Side-chain recognition at a helical face of a CesT family chaperone

The target was a Halodesulfovibrio protein of the Tir chaperone (CesT) family, possibly a single domain of it. The site was a helical surface mixing aromatic and aliphatic side chains with polar and charged ones.

Target sequence: MDNHTIIQGVLKEFGKIIDLESLALNQDGSCKLMFDNELEINFELDQTTDSLFLISPVAVGNEKLFADALQLNLFWGELNGCRFILLGNTNVLALMRRIPVERFDLITLETELEKFLETVSVWKQAFENKLQEEQESASTSDQYMQNFMNRV

Starting binder, a 73-residue minibinder: HITQLKALLKLFREFKDTLFGKFTPEQQKELEEVERLLEEAVANEAGLSDEEKKEVTNRAVDTMISHSKSLAQ

Predicted structure:
Amino acid sequence: MDNHTIIQGVLKEFGKIIDLESLALNQDGSCKLMFDNELEINFELDQTTDSLFLISPVAVGNEKLFADALQLNLFWGELNGCRFILLGNTNVLALMRRIPVERFDLITLETELEKFLETVSVWKQAFENKLQEEQESASTSDQYMQNFMNRV
Amino acid sequence: HITQLKALLKLFREFKDTLFGKFTPEQQKELEEVERLLEEAVANEAGLSDEEKKEVTNRAVDTMISHSKSLAQ
């Protein structure tokens, strides 16, 4: 019935599965978890929408990268259920996914979290590549793609 | 646990399949071509260099971004 209590119950069960007995929302409805010592996931309960948000940083971006992220939000965010956001007053680009508390149970958490982690991993690598591309020669990139095509 | 390249293929397929009918025939053909390139890259993942993986990743990402821009117009 109470959103905080529902989420705490599910997080307790999930914590047993991943060997984290202390996994719980704090009083502000927040929780942080680190996967593979690399992927940070923040759980944020929003009482105004009765939703748990998954939030993960992706890259320290720039105006060009932010424009690309906004374009991806048009359909990728809505259809995949994720959105690119900026964290506070920073240049840190993040992904955010909404899970309604109404549908929140252990199976849903496990499924949504696995999908979210895969998504975050892909976009972290993709935006790292784009930032490097701004500094590297286009001819090198063309040569590697041609070699790949020739081998298939 | 799946590789980043396999995860990218899953994401690209979701993009393509969900929005396919909203794209022009030319754009649809490009989506199918990029999907094929990703499938081949996944199948030969152990034989790809880091730079080859980067190139196919960039192709898929750039295609998704450019097609998204097209829909905004």

All structures and outcomes here were computed, and however plausible, they remain unverified by measurement. Each variant mutated the current lead, initially the starting binder, and was compared with it.

1. F15V shortened a side chain in the binder's first helix that had rested against target F75 and W76. I would call it a predicted loss for binding. Valine kept only the W76 contact, suggesting that the aromatic patch needed a larger partner.

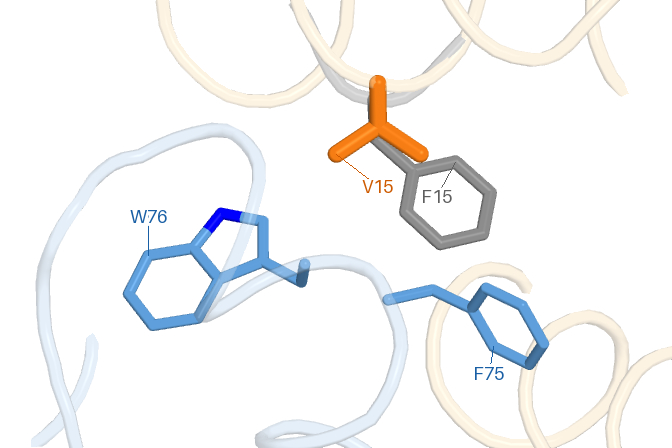
F15V near target F75 and W76, with the old side chain gray, the new one orange and target residues blue. These views use one predicted model apiece and draw its polar contacts as dashes; the text follows the consensus of the predictions, so the two can differ.

2. K69I, in the third helix, replaced a lysine lying against target Q71. With isoleucine in the sequence, predicted affinity fell. The Q71 contact persisted, so the contacts left the decline unexplained.

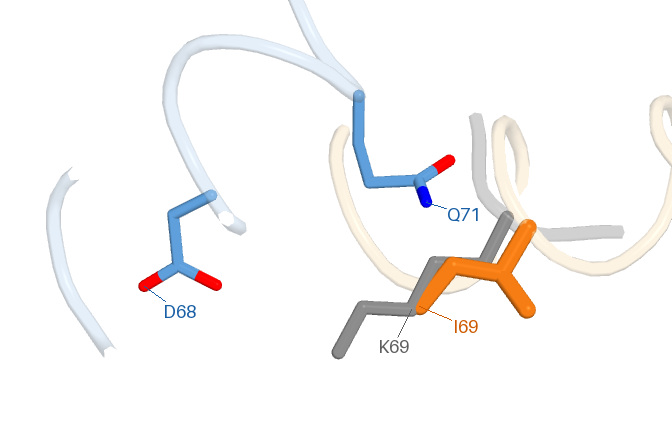
K69I near target D68 and Q71.

3. Q4R changed a first-helix glutamine that hydrogen-bonded to target S121, including its backbone, and touched Q125. For modelled binding, it was beneficial, and the variant became the current lead. Arginine kept the S121 bonds, added one to Q125 and lay along target S121 and V122. Its long stem and guanidinium tip probably let it pack and donate hydrogen bonds at once.

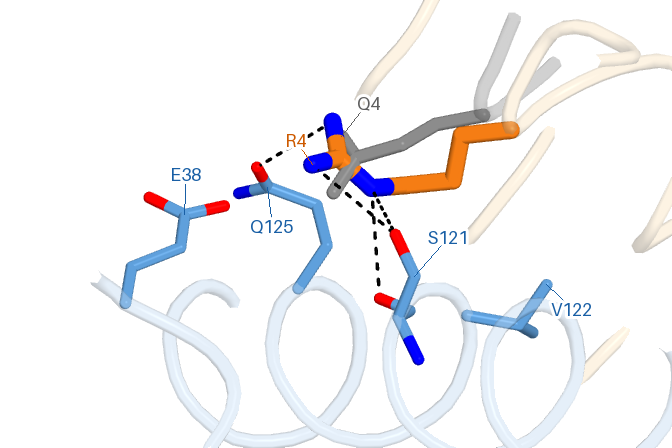
Q4R near target S121, V122 and Q125.

4. V61F enlarged a third-helix valine that sat against target W123. I would count it a heavy loss in predicted binding. The ring also reached target A126, F127 and K130, and contacts formed elsewhere, but binder R4 lost its bond to the S121 backbone. The added bulk may have displaced the binder.

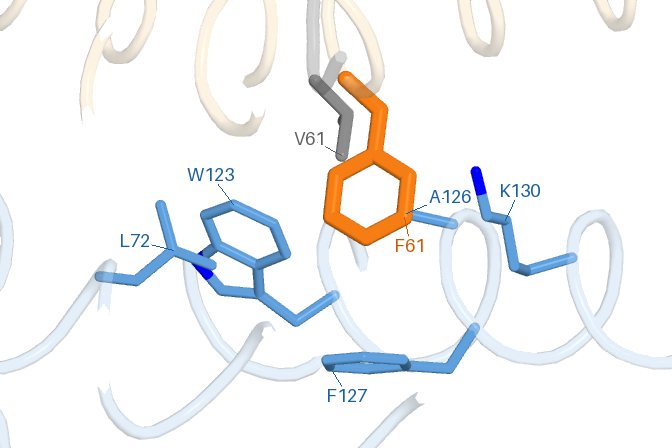
V61F near target W123, A126, F127 and K130.

5. K54L removed the charge from a third-helix lysine touching target N129. Once leucine was in place, computed affinity was lower. It still met N129, but perhaps suited this polar edge less well, since lysine had paired with target E136 in the starting model.

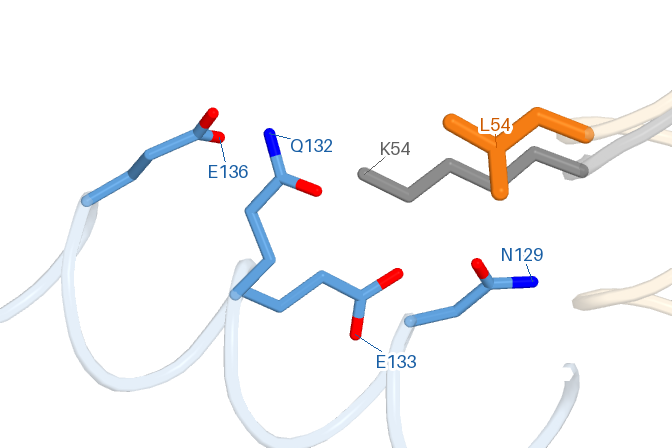
K54L near target N129, Q132, E133 and E136.

6. L8M, L19K, I65L and K69R came together. The original residues touched, respectively, target V122; F75 and L79; D68 and L72; and Q71. As far as predicted binding went, the set was highly detrimental. Binder M8 and L65 kept the old partners and R69 added a salt bridge to target D68, but K19 left its hydrophobic partners and only grazed target E78. That lost packing was a plausible cause, though no mutation was isolated.

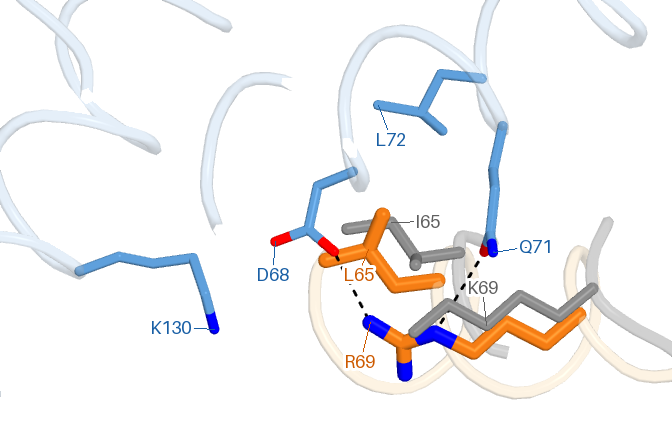
I65L and K69R near target D68, Q71, L72 and K130.

7. E14R reversed the charge of a first-helix residue that only brushed target L79 and N80. I judged it a loss for modelled binding. Arginine gained a hydrogen bond to N80, so the contacts did not account for the result.

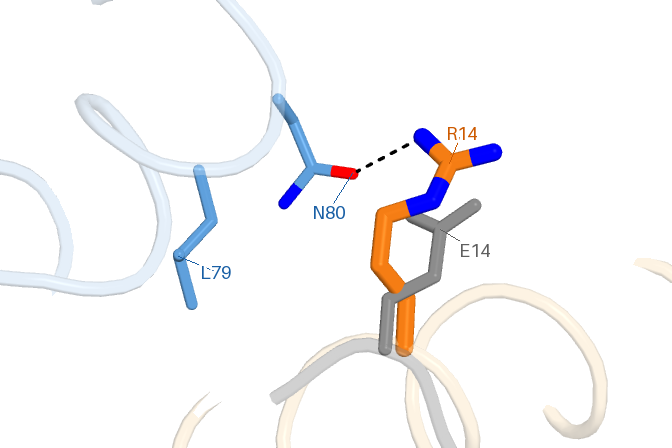
E14R near target L79 and N80.

8. K69M again replaced the lysine beside target Q71. With methionine there, expected affinity dropped. The Q71 contact remained, while binder K54 bonded to target Q132 and binder S68 reached target F75. As with isoleucine, a sizeable nonpolar side chain brought no advantage, for reasons the contacts did not reveal.

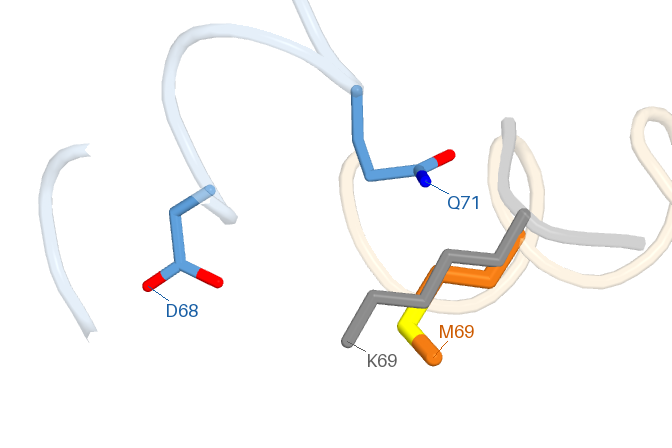
K69M near target D68 and Q71.

9. R4Y exchanged the arginine that bonded to target S121 and Q125 and packed along them and V122. In terms of predicted binding, it was detrimental. Tyrosine preserved the packing but none of the hydrogen bonds, implying that covering this surface was not enough.

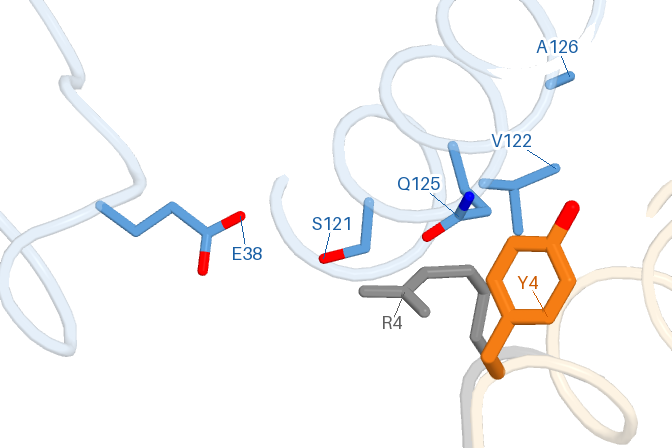
R4Y near target S121, V122 and Q125.

10. F15P put proline in place of the first-helix phenylalanine, which in the current lead touched target W76. I would call it a major loss for predicted binding. The model could not place the variant reliably. Proline lacks a backbone amide hydrogen and probably disrupted the helix, besides removing the ring.

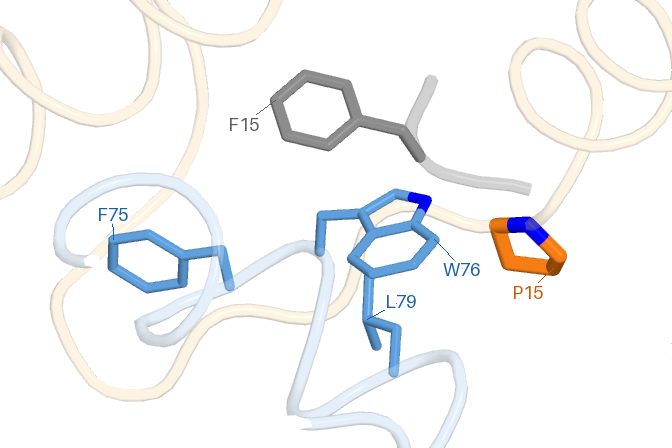
F15P, with the variant laid onto the earlier design's pose, near target F75, W76 and L79.

11. I2A, R4N, F15S and K69D were combined. Binder I2, in the opening loop, had touched target E118, R4 had bonded to target S121 and Q125, and F15 and K69 had met target W76 and Q71. With these in the sequence, computed affinity was far lower. Binder A2 had no persistent partner, N4 kept only a bond to S121, S15 touched target F75 instead, and D69 stayed against Q71. Shortening several side chains probably thinned the interface, but the blame could not be divided.

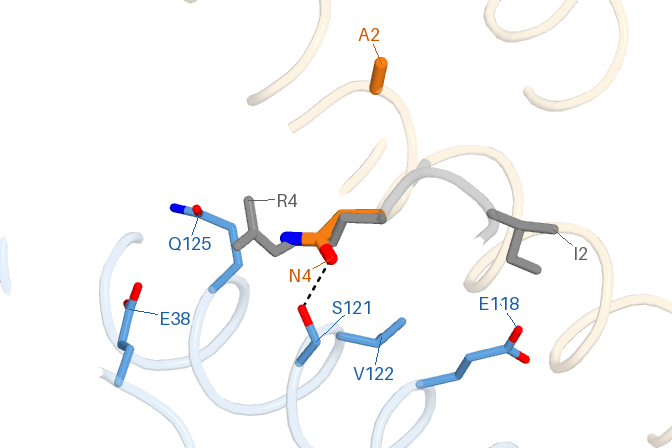
R4N and I2A near target E118, S121, V122 and Q125.

12. S68K lengthened a third-helix serine next to target Q71. For modelled binding, it was strongly detrimental. Lysine added packing against target L74 and F75 and bonded to the L74 backbone. Crowding, or partly burying a charge among nonpolar groups, may have outweighed those gains.

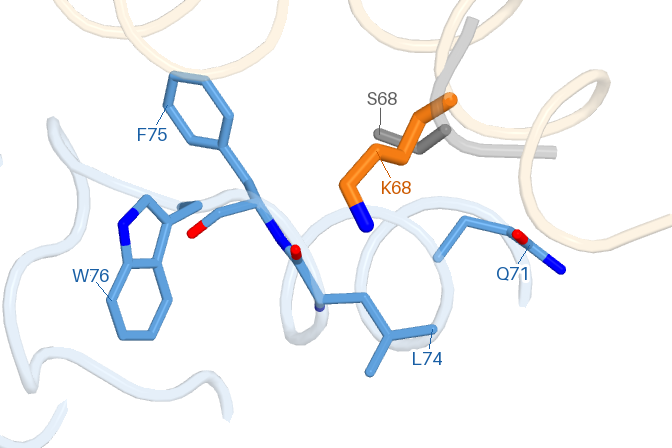
S68K near target Q71, L74 and F75.

13. L8F replaced a first-helix leucine resting on target V122. I counted it a large predicted loss. Phenylalanine still met V122, but binder L11 shifted from it to target W123, and binder R4 lost its packing and backbone bond at target S121. Binder E51 also approached the like-charged target E136. The ring seemed to wedge the helix out of position.

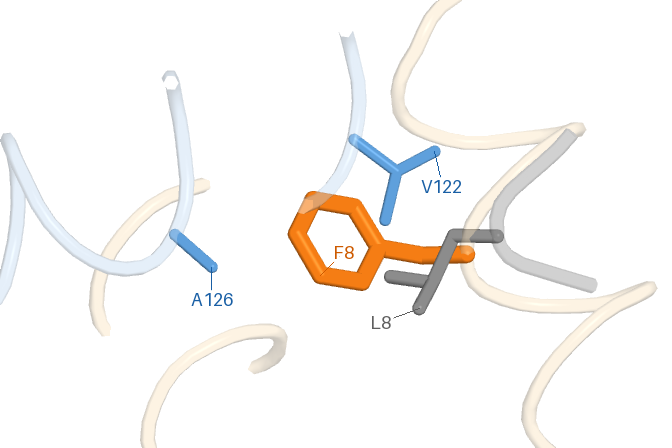
L8F near target V122 and A126.

14. R4K kept the positive charge of the arginine bonded to target S121 and Q125. Once lysine was present, predicted affinity was lower. It bonded to Q125 and still touched S121, but gave up the S121 bonds and target V122. The shape and hydrogen-bonding range of arginine apparently mattered beyond its charge.

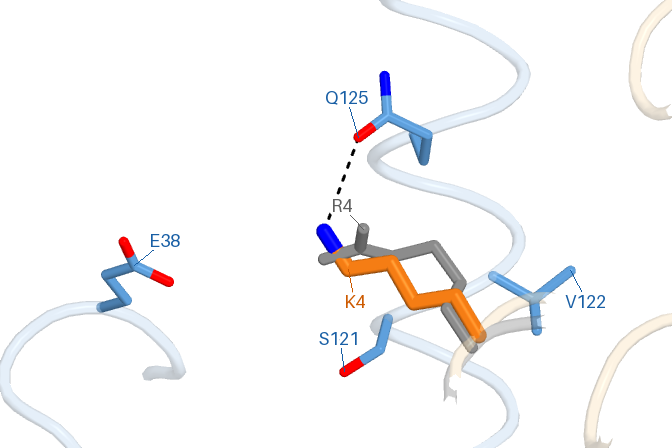
R4K near target S121, V122 and Q125.

15. H1R, K10R, S68A and K69A were made together. Binder H1, at the N-terminus, had grazed target E114, K10 in the first helix had formed a salt bridge with target E118, and S68 and K69 had both touched target Q71. As far as computed binding went, the set was beneficial, and it became the current lead. Binder R1 paired with target D36 and lay against L117 and E118, R10 retained the salt bridge, and both alanines still met Q71. Elsewhere, binder K22 paired with target E78, L11 traded target V122 for F75 and W123, and L19 left target L79. Better charge pairing may have helped, but no single mutation could be credited.

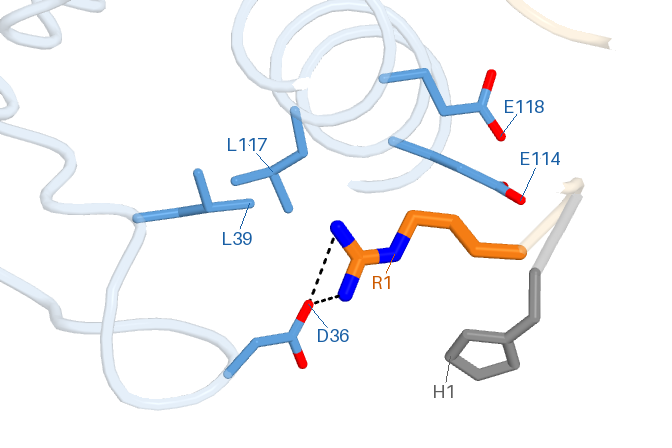
H1R near target D36, E114, L117 and E118.

16. L8W put a larger ring in place of the leucine on target V122. I would call it a severe loss for predicted binding. Tryptophan reached target W123 as well, but binder R4 again lost its packing and backbone bond at target S121, and binder L11 left target F75. The echo of L8F suggested little room for aromatic bulk.

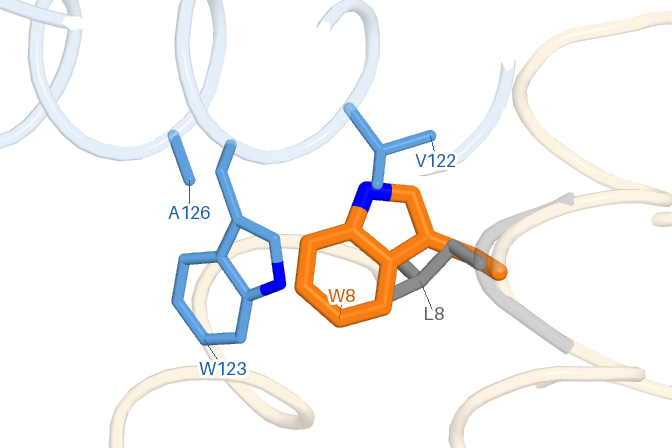
L8W near target V122, W123 and A126.

17. L11I changed the branching of a first-helix leucine touching target F75, W76 and W123. With isoleucine in the sequence, modelled affinity rose, and the variant became the current lead. It left the aromatic residues for target T119 and V122, where its β-branched shape may have fitted more snugly.

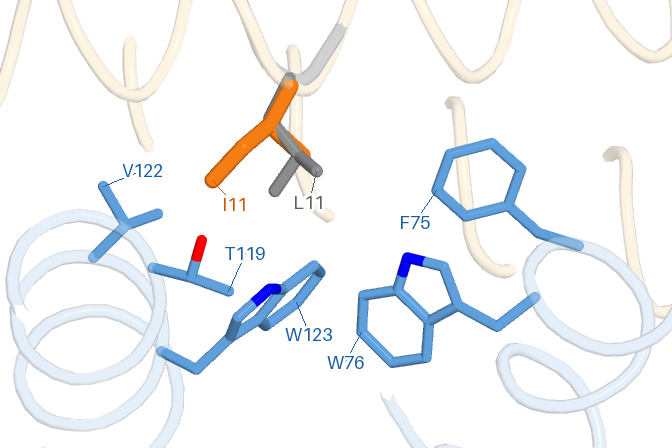
L11I near target F75, W76, T119, V122 and W123.

That variant was the best overall, predicted to bind far better than the start, with a confidently modelled interface. It carried H1R, Q4R, K10R, L11I, S68A and K69A.

Final binder: RITRLKALLRIFREFKDTLFGKFTPEQQKELEEVERLLEEAVANEAGLSDEEKKEVTNRAVDTMISHAASLAQ

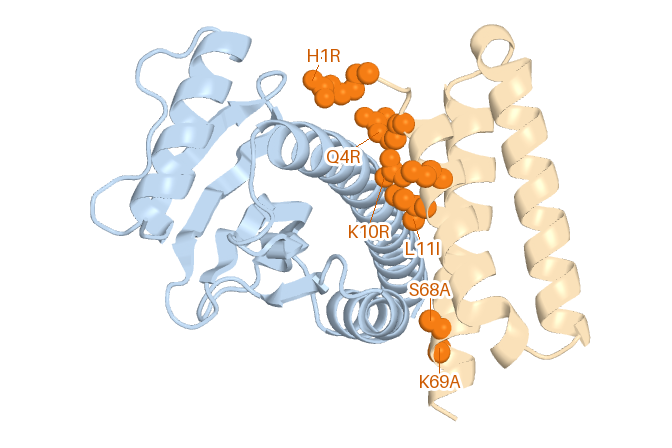
The final complex, with the target pale blue, the binder pale orange and side chains that differ from the start as orange spheres.

The predictions favored a closely fitted hydrophobic center. On the binder, that meant leucine at 8 and isoleucine at 11 around target V122, phenylalanine at 15 and leucine at 19 against target F75, and valine at 61 against target W123. Around it, they favored arginine at 4 bonding to target S121, a positive residue at 10 facing target E118, and lysine at 54 beside target N129. Alanines at 68 and 69 and arginine at 1 were supported only as part of a group, and the R1 contacts did not persist in the final model.

The predictions disfavored aromatic rings at 8 or 61, lysine at 68, valine or proline at 15, arginine at 14, isoleucine or methionine at 69, and tyrosine or lysine at 4. Extra contacts often accompanied weaker predicted binding, notably when added bulk came with the loss of the bond between binder R4 and the target's S121 backbone.